The starting design was an antibody Fv that lay across an acidic helix of Ribonuclease Z from Flavobacteriia, with its heavy chain reaching the neighbouring strand and loops. Nothing was tested at the bench: all structures and all effects on binding were computed.

Target sequence: MIIEKTDIATVIRNEKLSILDFFSNFSKNYAKFKNENLILDFSKSKGVDKENILLFLPIVKQHKNNGRSIVIILNEIEADNFPDEIIVVPTLVEGIDIIEMENIERDLGF

Starting design: VH: QVQLQQSGPDVVRPGVSVKISCKGSGYTFTKHKMHWVKQSHAKSLEWIGVISPKNGKTKYNQKFKGKAAITVDKSSSTAYLELARLTSEDSAIYYCASFIVSKFKIYWGQGTSVTVSS VL: DIVLTQSPATLSVTPGDSVSLSCRASQTIRVSLHWYQQKSHESPRLLIKYATRRESGIPSRFSGSGSGTDFTLSINSVETEDFGMYFCQQIKGLEWTFGAGTKLELK

Computed backbone of the complex, before any changes:
Amino acid sequence: MIIEKTDIATVIRNEKLSILDFFSNFSKNYAKFKNENLILDFSKSKGVDKENILLFLPIVKQHKNNGRSIVIILNEIEADNFPDEIIVVPTLVEGIDIIEMENIERDLGF
Amino acid sequence: QVQLQQSGPDVVRPGVSVKISCKGSGYTFTKHKMHWVKQSHAKSLEWIGVISPKNGKTKYNQKFKGKAAITVDKSSSTAYLELARLTSEDSAIYYCASFIVSKFKIYWGQGTSVTVSS
Amino acid sequence: DIVLTQSPATLSVTPGDSVSLSCRASQTIRVSLHWYQQKSHESPRLLIKYATRRESGIPSRFSGSGSGTDFTLSINSVETEDFGMYFCQQIKGLEWTFGAGTKLELK
Repeated sequence: MIIEKTDIATVIRNEKLSILDFFSNFSKNYAKFKNENLILDFSKSKGVDKENILLFLPIVKQHKNNGRSIVIILNEIEADNFPDEIIVVPTLVEGIDIIEMENIERDLGF
Repeated sequence: QVQLQQSGPDVVRPGVSVKISCKGSGYTFTKHKMHWVKQSHAKSLEWIGVISPKNGKTKYNQKFKGKAAITVDKSSSTAYLELARLTSEDSAIYYCASFIVSKFKIYWGQGTSVTVSS
Repeated sequence: DIVLTQSPATLSVTPGDSVSLSCRASQTIRVSLHWYQQKSHESPRLLIKYATRRESGIPSRFSGSGSGTDFTLSINSVETEDFGMYFCQQIKGLEWTFGAGTKLELK
């Protein structure tokens, strides 16, 4: 897992792990990230399917319930048919803009 | 299968009010903001405002304060736009629209025509 | 408040021409800009989301570019079905704004 902190979010990238191995590592370390906005960047990951992304649903729900944003970057999957809690966008810049929108909404009580 | 279904056209007299409905289906209504947009005969699009269905909080374009009131009924997954003290300048097509973030797309209702005639 | 300025107001072309439509924001909106096509008596049709991302089912002759304050919708080899109005929309934050539109019409 490659970790980059930005002003808006912590970006956690997968380049070489299977999604299962990434999920295991992320889950073990989740307490470290629970109070941050997160971007899980799978843009360089291979063989990612809907079932792989759904593994994250319990953590995504927990993270959102804690009042923080979590967004997944994935180039090749259409965003339809995911549960509403899961936000998948194609690029990092779109992920940042989503999180910034959500920060504004939280700050205004929306 | 996200759908925003608006109420039918209204023809009304000046000075009364009208209430337009927008029913959302195919998504979790309470998790997504609902916007209202006016399109006048000149084809310009104007943002009226937004509501959070979760808590009823609203934000309005300054131009429409005192003219428009946006509300929701969570139990029926329906948003409403009420327009007060109508004049001929309020004759337009009114759209509801929502950015469904999980679908990465803005969905639009079919529009509701309001005609104010004397 | 964020203002979007579209230019030109009208663009008269012959089918087969390639054209560019401009939308300029009064302050940076990064990539939070959408492009719509609207034909007479229809709801707006989403063409491009987030400045560059073509919506599913939109022909490849439509493309978007730009970020920050300057945005372009390009139509490569205009077809007769492309005539109509084109609007840009910013979606940064809660408030939306729209450009006044560019009319694409037959010369």

Numbering runs sequentially along each chain; antibody residues are marked heavy or light, and all others belong to the target. Along the helix, light Arg30 formed salt bridges with Asp97 and Glu100, light Arg53 with Glu94, and heavy Lys33 with Glu105. Heavy CDR2 gathered around Phe110 at the target's end, while heavy CDR3 covered a hydrophobic patch of Ile87, Val89, Ile98 and Met101.

The first design combined heavy F104L and light V31Y. Heavy Phe104 had rested on Val89, Pro90 and Glu94, and light Val31 on Val93. Predicted affinity was essentially unchanged, and the starting design remained the current lead. The leucine met Val89 and Ile98 while the tyrosine kept Val93, suggesting that heavy position 104 did not need an aromatic ring.

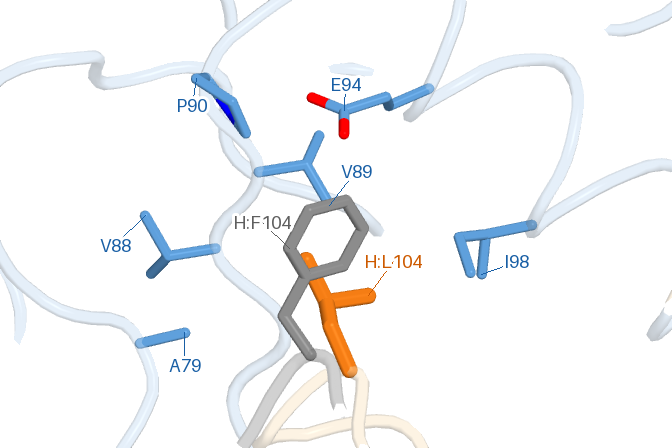
Heavy F104L near Val89, Pro90, Glu94 and Ile98, with the old side chain gray, the new one orange and target residues blue. Here and below, any dashes link polar atoms that lie close in one sampled model; only those that persist from model to model count as bonds in the text.

Heavy T28I, heavy V50N and light Y50I came next. The threonine had hydrogen-bonded to Asp84, the valine had touched Phe110, and the tyrosine had lain against Glu94. The result was a large predicted loss. The complex could not be modelled reliably, so no new contacts could be read and no single edit blamed.

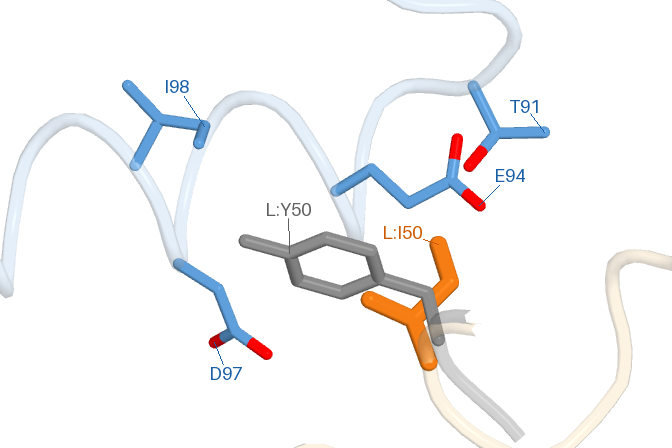
Light Y50I laid onto the earlier design's pose, beside Glu94, Asp97 and Ile98.

Another design joined heavy K57S to light S32Y and Y50F. Heavy Lys57 had contacted Phe110 and the Leu108 backbone, light Ser32 had hydrogen-bonded to Asp97, and light Tyr50 had touched Glu94. The set was predicted to be severely damaging. Both new rings met Met101, and light Tyr32 bonded to Glu100, while heavy Ser57 only grazed Phe110. Heavy CDR3 contacts also shifted, so the added bulk may have disturbed how the antibody sat.

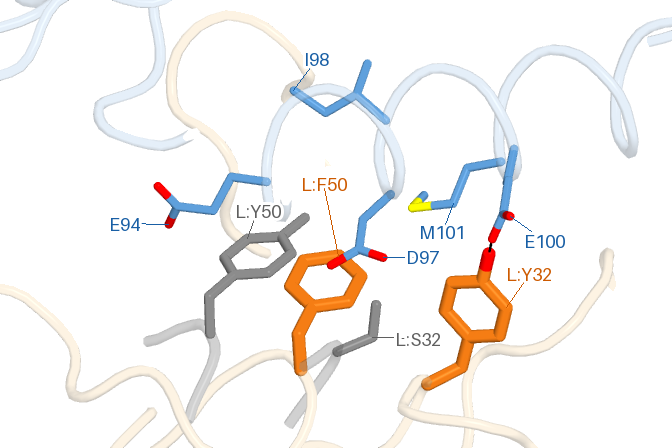
Light S32Y and Y50F with Glu94, Asp97, Glu100 and Met101.

Light I29L altered a CDR1 residue that only brushed Asp97. Predicted affinity was higher, and this design became the current lead. The leucine was equally peripheral, but light Ser32 gained a backbone hydrogen bond to Asp97, and contact with Ile98 passed from heavy Phe99 to heavy Phe104. The differently branched side chain probably acted indirectly, by adjusting how its loop met the helix.

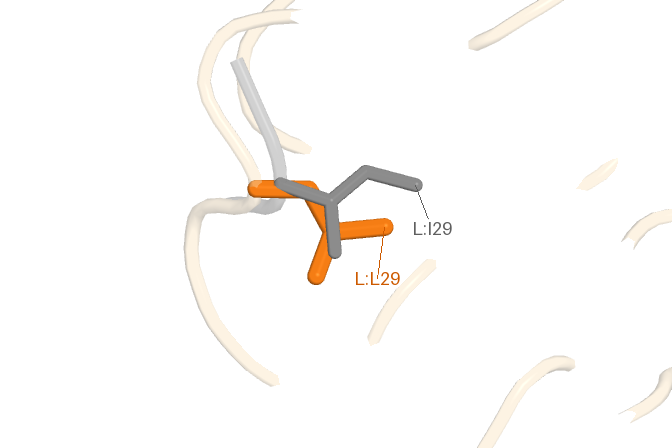
Light I29L, with no target residue near enough to be drawn.

Heavy F104L was then paired with light Y50N and R53T. The phenylalanine had covered Val89, Pro90, Glu94 and Ile98; both light residues had engaged Glu94, and the arginine also Pro90. The combination was predicted to be tolerated, without advantage, and was not kept. Heavy Leu104 retained Val89, light Thr53 made no lasting contact, and light Asn50 hydrogen-bonded to Glu94, perhaps offsetting the missing salt bridge.

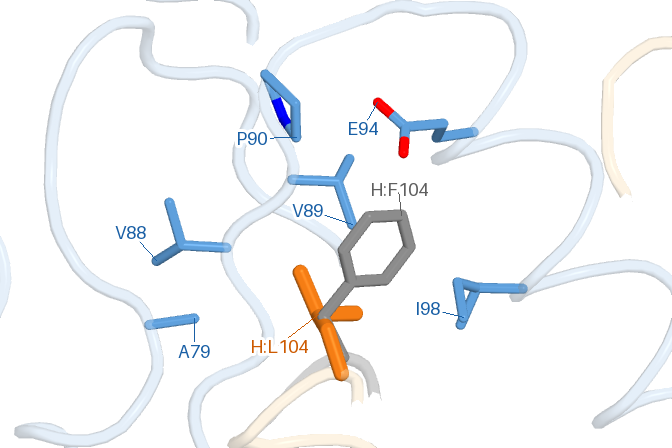
Heavy F104L among Val89, Pro90, Glu94 and Ile98.

Heavy T58W and F104N replaced a threonine at the fringe of Phe110 and the same phenylalanine over Val89 and its neighbours. A predicted gain made this the current lead. The tryptophan scarcely reached Phe110, and the asparagine only skimmed the patch around Val89. Light Tyr50 gained Ile98, while heavy Lys57 lost its bond to Leu108. Removing the phenyl ring may have let the light chain settle, although neither edit was tested alone.

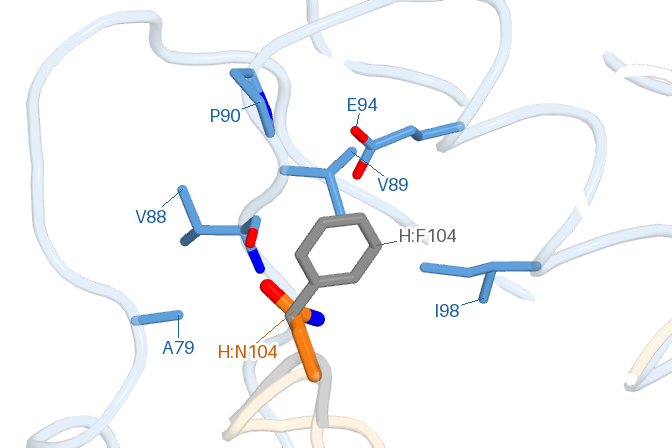
Heavy F104N beside Ala79, Val88, Val89 and Ile98.

In light CDR1, L29Y and V31W followed. The leucine had grazed Asp97, while the valine had touched Val93 and Glu94 and bonded to Asp97 through its backbone. Predicted affinity was lower. The tryptophan kept only Val93, and the tyrosine had no stable partner. Despite new polar contacts to Glu94 elsewhere, the two large rings seemed to fit this loop poorly.

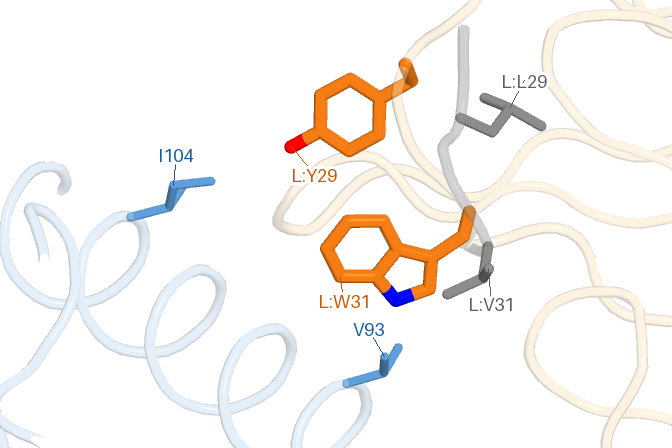
Light V31W and L29Y with target Val93 and Ile104, the old binder laid onto the new pose.

Heavy M34I changed a CDR1 residue with no persistent target contact. Predicted affinity stayed about level, and the current lead stood. The isoleucine made no steady contact either, as might be expected of a hydrophobic exchange outside the binding surface.

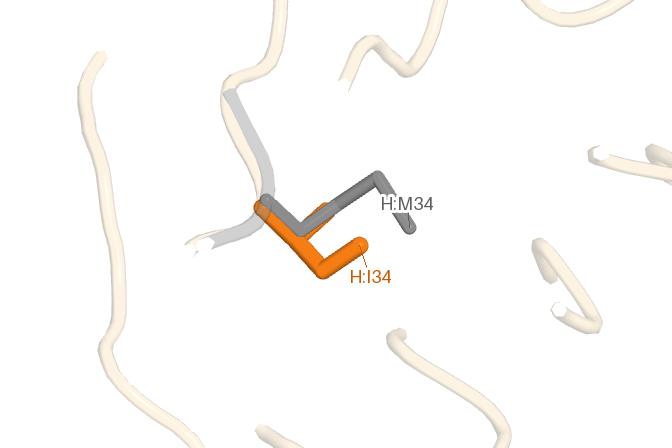
Heavy M34I, with no target residue within drawing distance.

Light S32Y, Y50N and R53P were made together. The serine had hydrogen-bonded to Asp97, the tyrosine had rested on Glu94 and Ile98, and the arginine had engaged Pro90 and Glu94. Predicted affinity was far lower. Light Tyr32 pressed on Asp97 without hydrogen bonds, light Asn50 hardly reached the helix, and the proline had no steady contact. Both designs containing S32Y had fared badly, suggesting a need for a small polar residue there, though proline could also have distorted light CDR2.

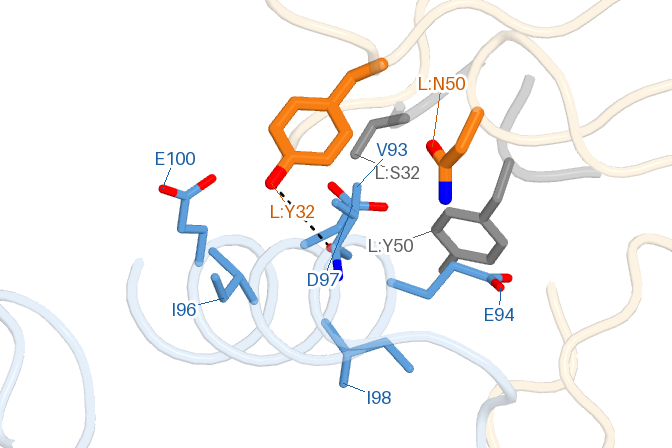
Light S32Y and Y50N facing Glu94, Asp97 and Ile98.

The next design carried heavy W58T, K59R and N104Q. The tryptophan had been marginal to Phe110, the lysine had lain against it, and the asparagine had skimmed the Val89 patch. These edits were predicted to be advantageous and passed into the current lead. Heavy Arg59 reached Leu108 as well as Phe110, heavy Gln104 settled on Val89, and the restored threonine stayed marginal. The longer reach of arginine and glutamine plausibly outweighed contacts lost elsewhere with Gly109 and Ile98, but their contributions were not separated.

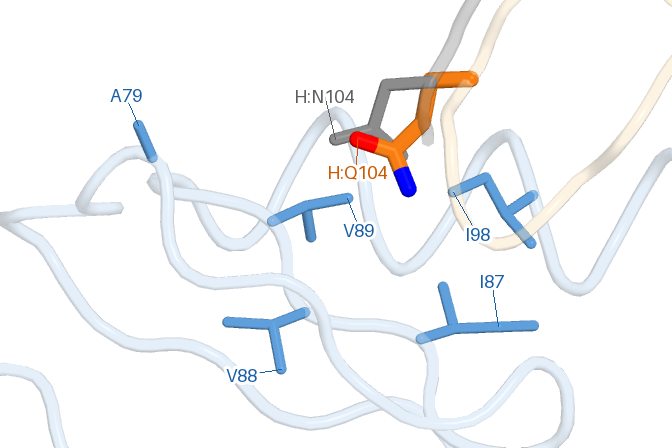
Heavy N104Q near Ile87, Val88, Val89 and Ile98.

Heavy I51L and light R53I replaced an isoleucine that brushed Phe110 and the arginine that touched Pro90 and paired with Glu94. A predicted loss followed. Heavy Leu51 remained peripheral, and light Ile53 kept Pro90 without the salt bridge. Losing that bridge may have mattered here because, unlike in the tolerated design with light R53T, no light Asn50 offered Glu94 a substitute bond.

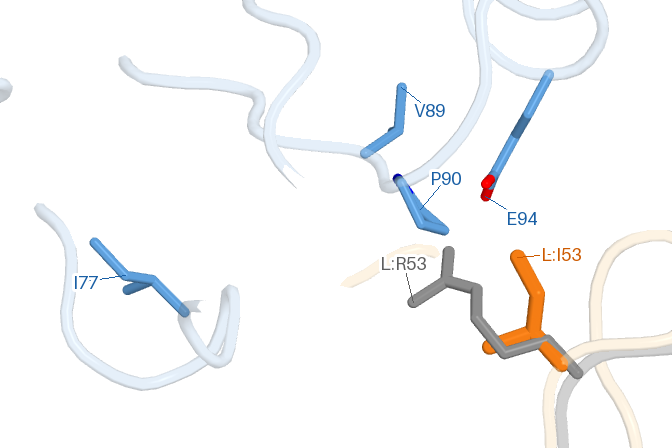
Light R53I beside Pro90 and Glu94.

Heavy R59K was combined with light R30L and I91L. Heavy Arg59 had covered Leu108 and Phe110, light Arg30 had touched Val93 and bridged Asp97 and Glu100, and light Ile91 had grazed Met101. The predicted loss was large. Heavy Lys59 kept only Phe110, light Leu91 had no stable contact, and light Leu30 lay on Ile96 and Asp97. The salt bridges vanished, along with the bonds from light Val31 and Ser32 to Asp97. Since earlier leads had carried heavy Lys59, the broken polar network was the likelier main cause.

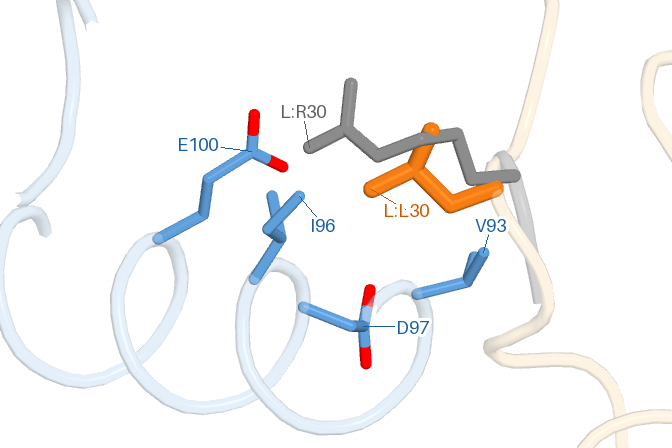
Light R30L with Val93, Ile96, Asp97 and Glu100.

Heavy K33L and light R30I exchanged two basic residues for aliphatic ones. The lysine had touched Phe110 and paired with Glu105, and the arginine had paired with Asp97 and Glu100. This was predicted to be highly damaging. The leucine still touched Glu105 and Phe110 but could form no salt bridge, and the isoleucine lost steady contact. Hydrophobic bulk apparently could not replace charge pairing along this helix.

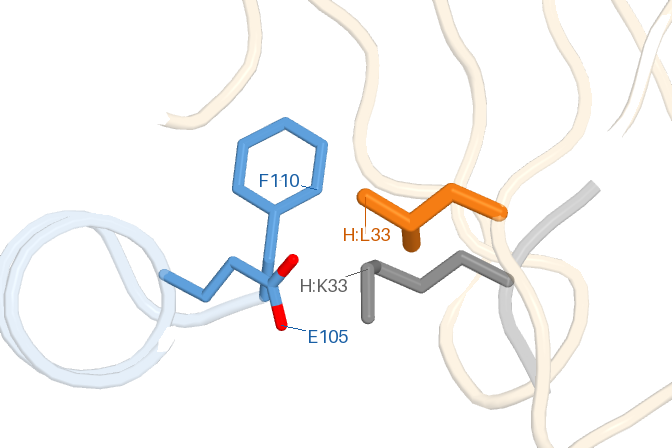
Heavy K33L next to Glu105 and Phe110.

Heavy Q104R and light R30Y changed the glutamine on Val89 and the arginine spanning Asp97 and Glu100. Predicted affinity was much lower. Heavy Arg104 reached Val89 and Ile98, whereas light Tyr30 found no lasting partner, and new hydrogen bonds elsewhere did not compensate. Every design lacking light Arg30 had now suffered a large predicted loss, which implicated its salt bridges, although it was never edited alone.

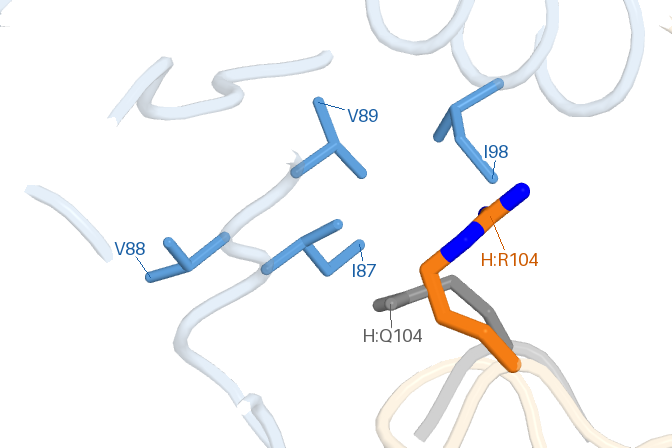
Heavy Q104R among Ile87, Val88, Val89 and Ile98.

Light Y50K replaced the tyrosine lying on Glu94 and Ile98. On its own, this edit brought a large predicted loss. The lysine touched Glu94 without forming a salt bridge and gave up Ile98, while light Ser32 lost its backbone bond to Asp97. As asparagine had once been tolerated here, the trouble may have been a poorly placed charge as much as the missing ring.

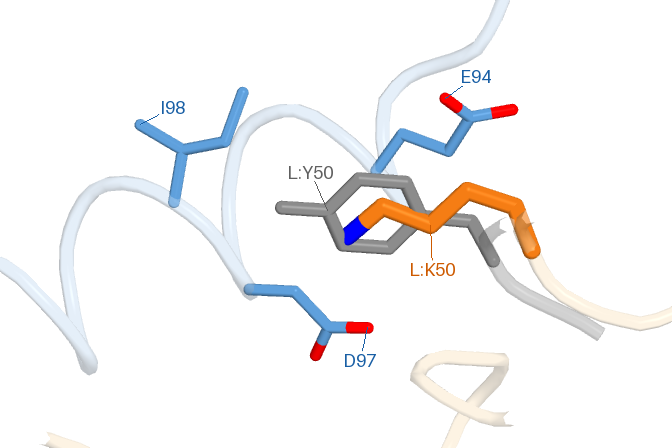
Light Y50K against Glu94, Asp97 and Ile98.

The best design overall was the one produced by heavy W58T, K59R and N104Q. It differed from the start by light I29L, heavy K59R and heavy F104Q, its interface was modelled with confidence, and its predicted affinity was far higher.

Final design: VH: QVQLQQSGPDVVRPGVSVKISCKGSGYTFTKHKMHWVKQSHAKSLEWIGVISPKNGKTRYNQKFKGKAAITVDKSSSTAYLELARLTSEDSAIYYCASFIVSKQKIYWGQGTSVTVSS VL: DIVLTQSPATLSVTPGDSVSLSCRASQTLRVSLHWYQQKSHESPRLLIKYATRRESGIPSRFSGSGSGTDFTLSINSVETEDFGMYFCQQIKGLEWTFGAGTKLELK

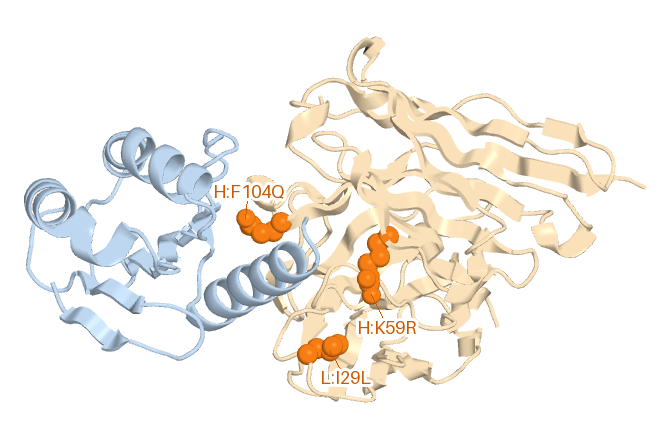
The whole final complex, with the target pale blue, the binder pale orange and side chains that differ from the start as orange spheres.

Taken together, the predictions favored basic side chains placed where they could pair with the target's acids: above all light Arg30 with Asp97 and Glu100, alongside heavy Lys33 with Glu105 and light Arg53 with Glu94. Around Asp97 they favored a compact light CDR1, with Leu29 in support and Val31 and Ser32 supplying hydrogen bonds, and light Tyr50 nearby over Glu94 and Ile98. Heavy Arg59 suited Leu108 and Phe110, while heavy position 104 accepted several side chains and held glutamine against Val89 in the best design. Heavy Phe99 and Val101 on the hydrophobic patch, and heavy Lys31 and Ser102 at Glu85 and Asp84, completed the interface but were never varied. The predictions weighed against trading salt bridges for hydrophobic contact, crowding light CDR1 with aromatic rings, and adding a positive charge merely because an acid lay close by.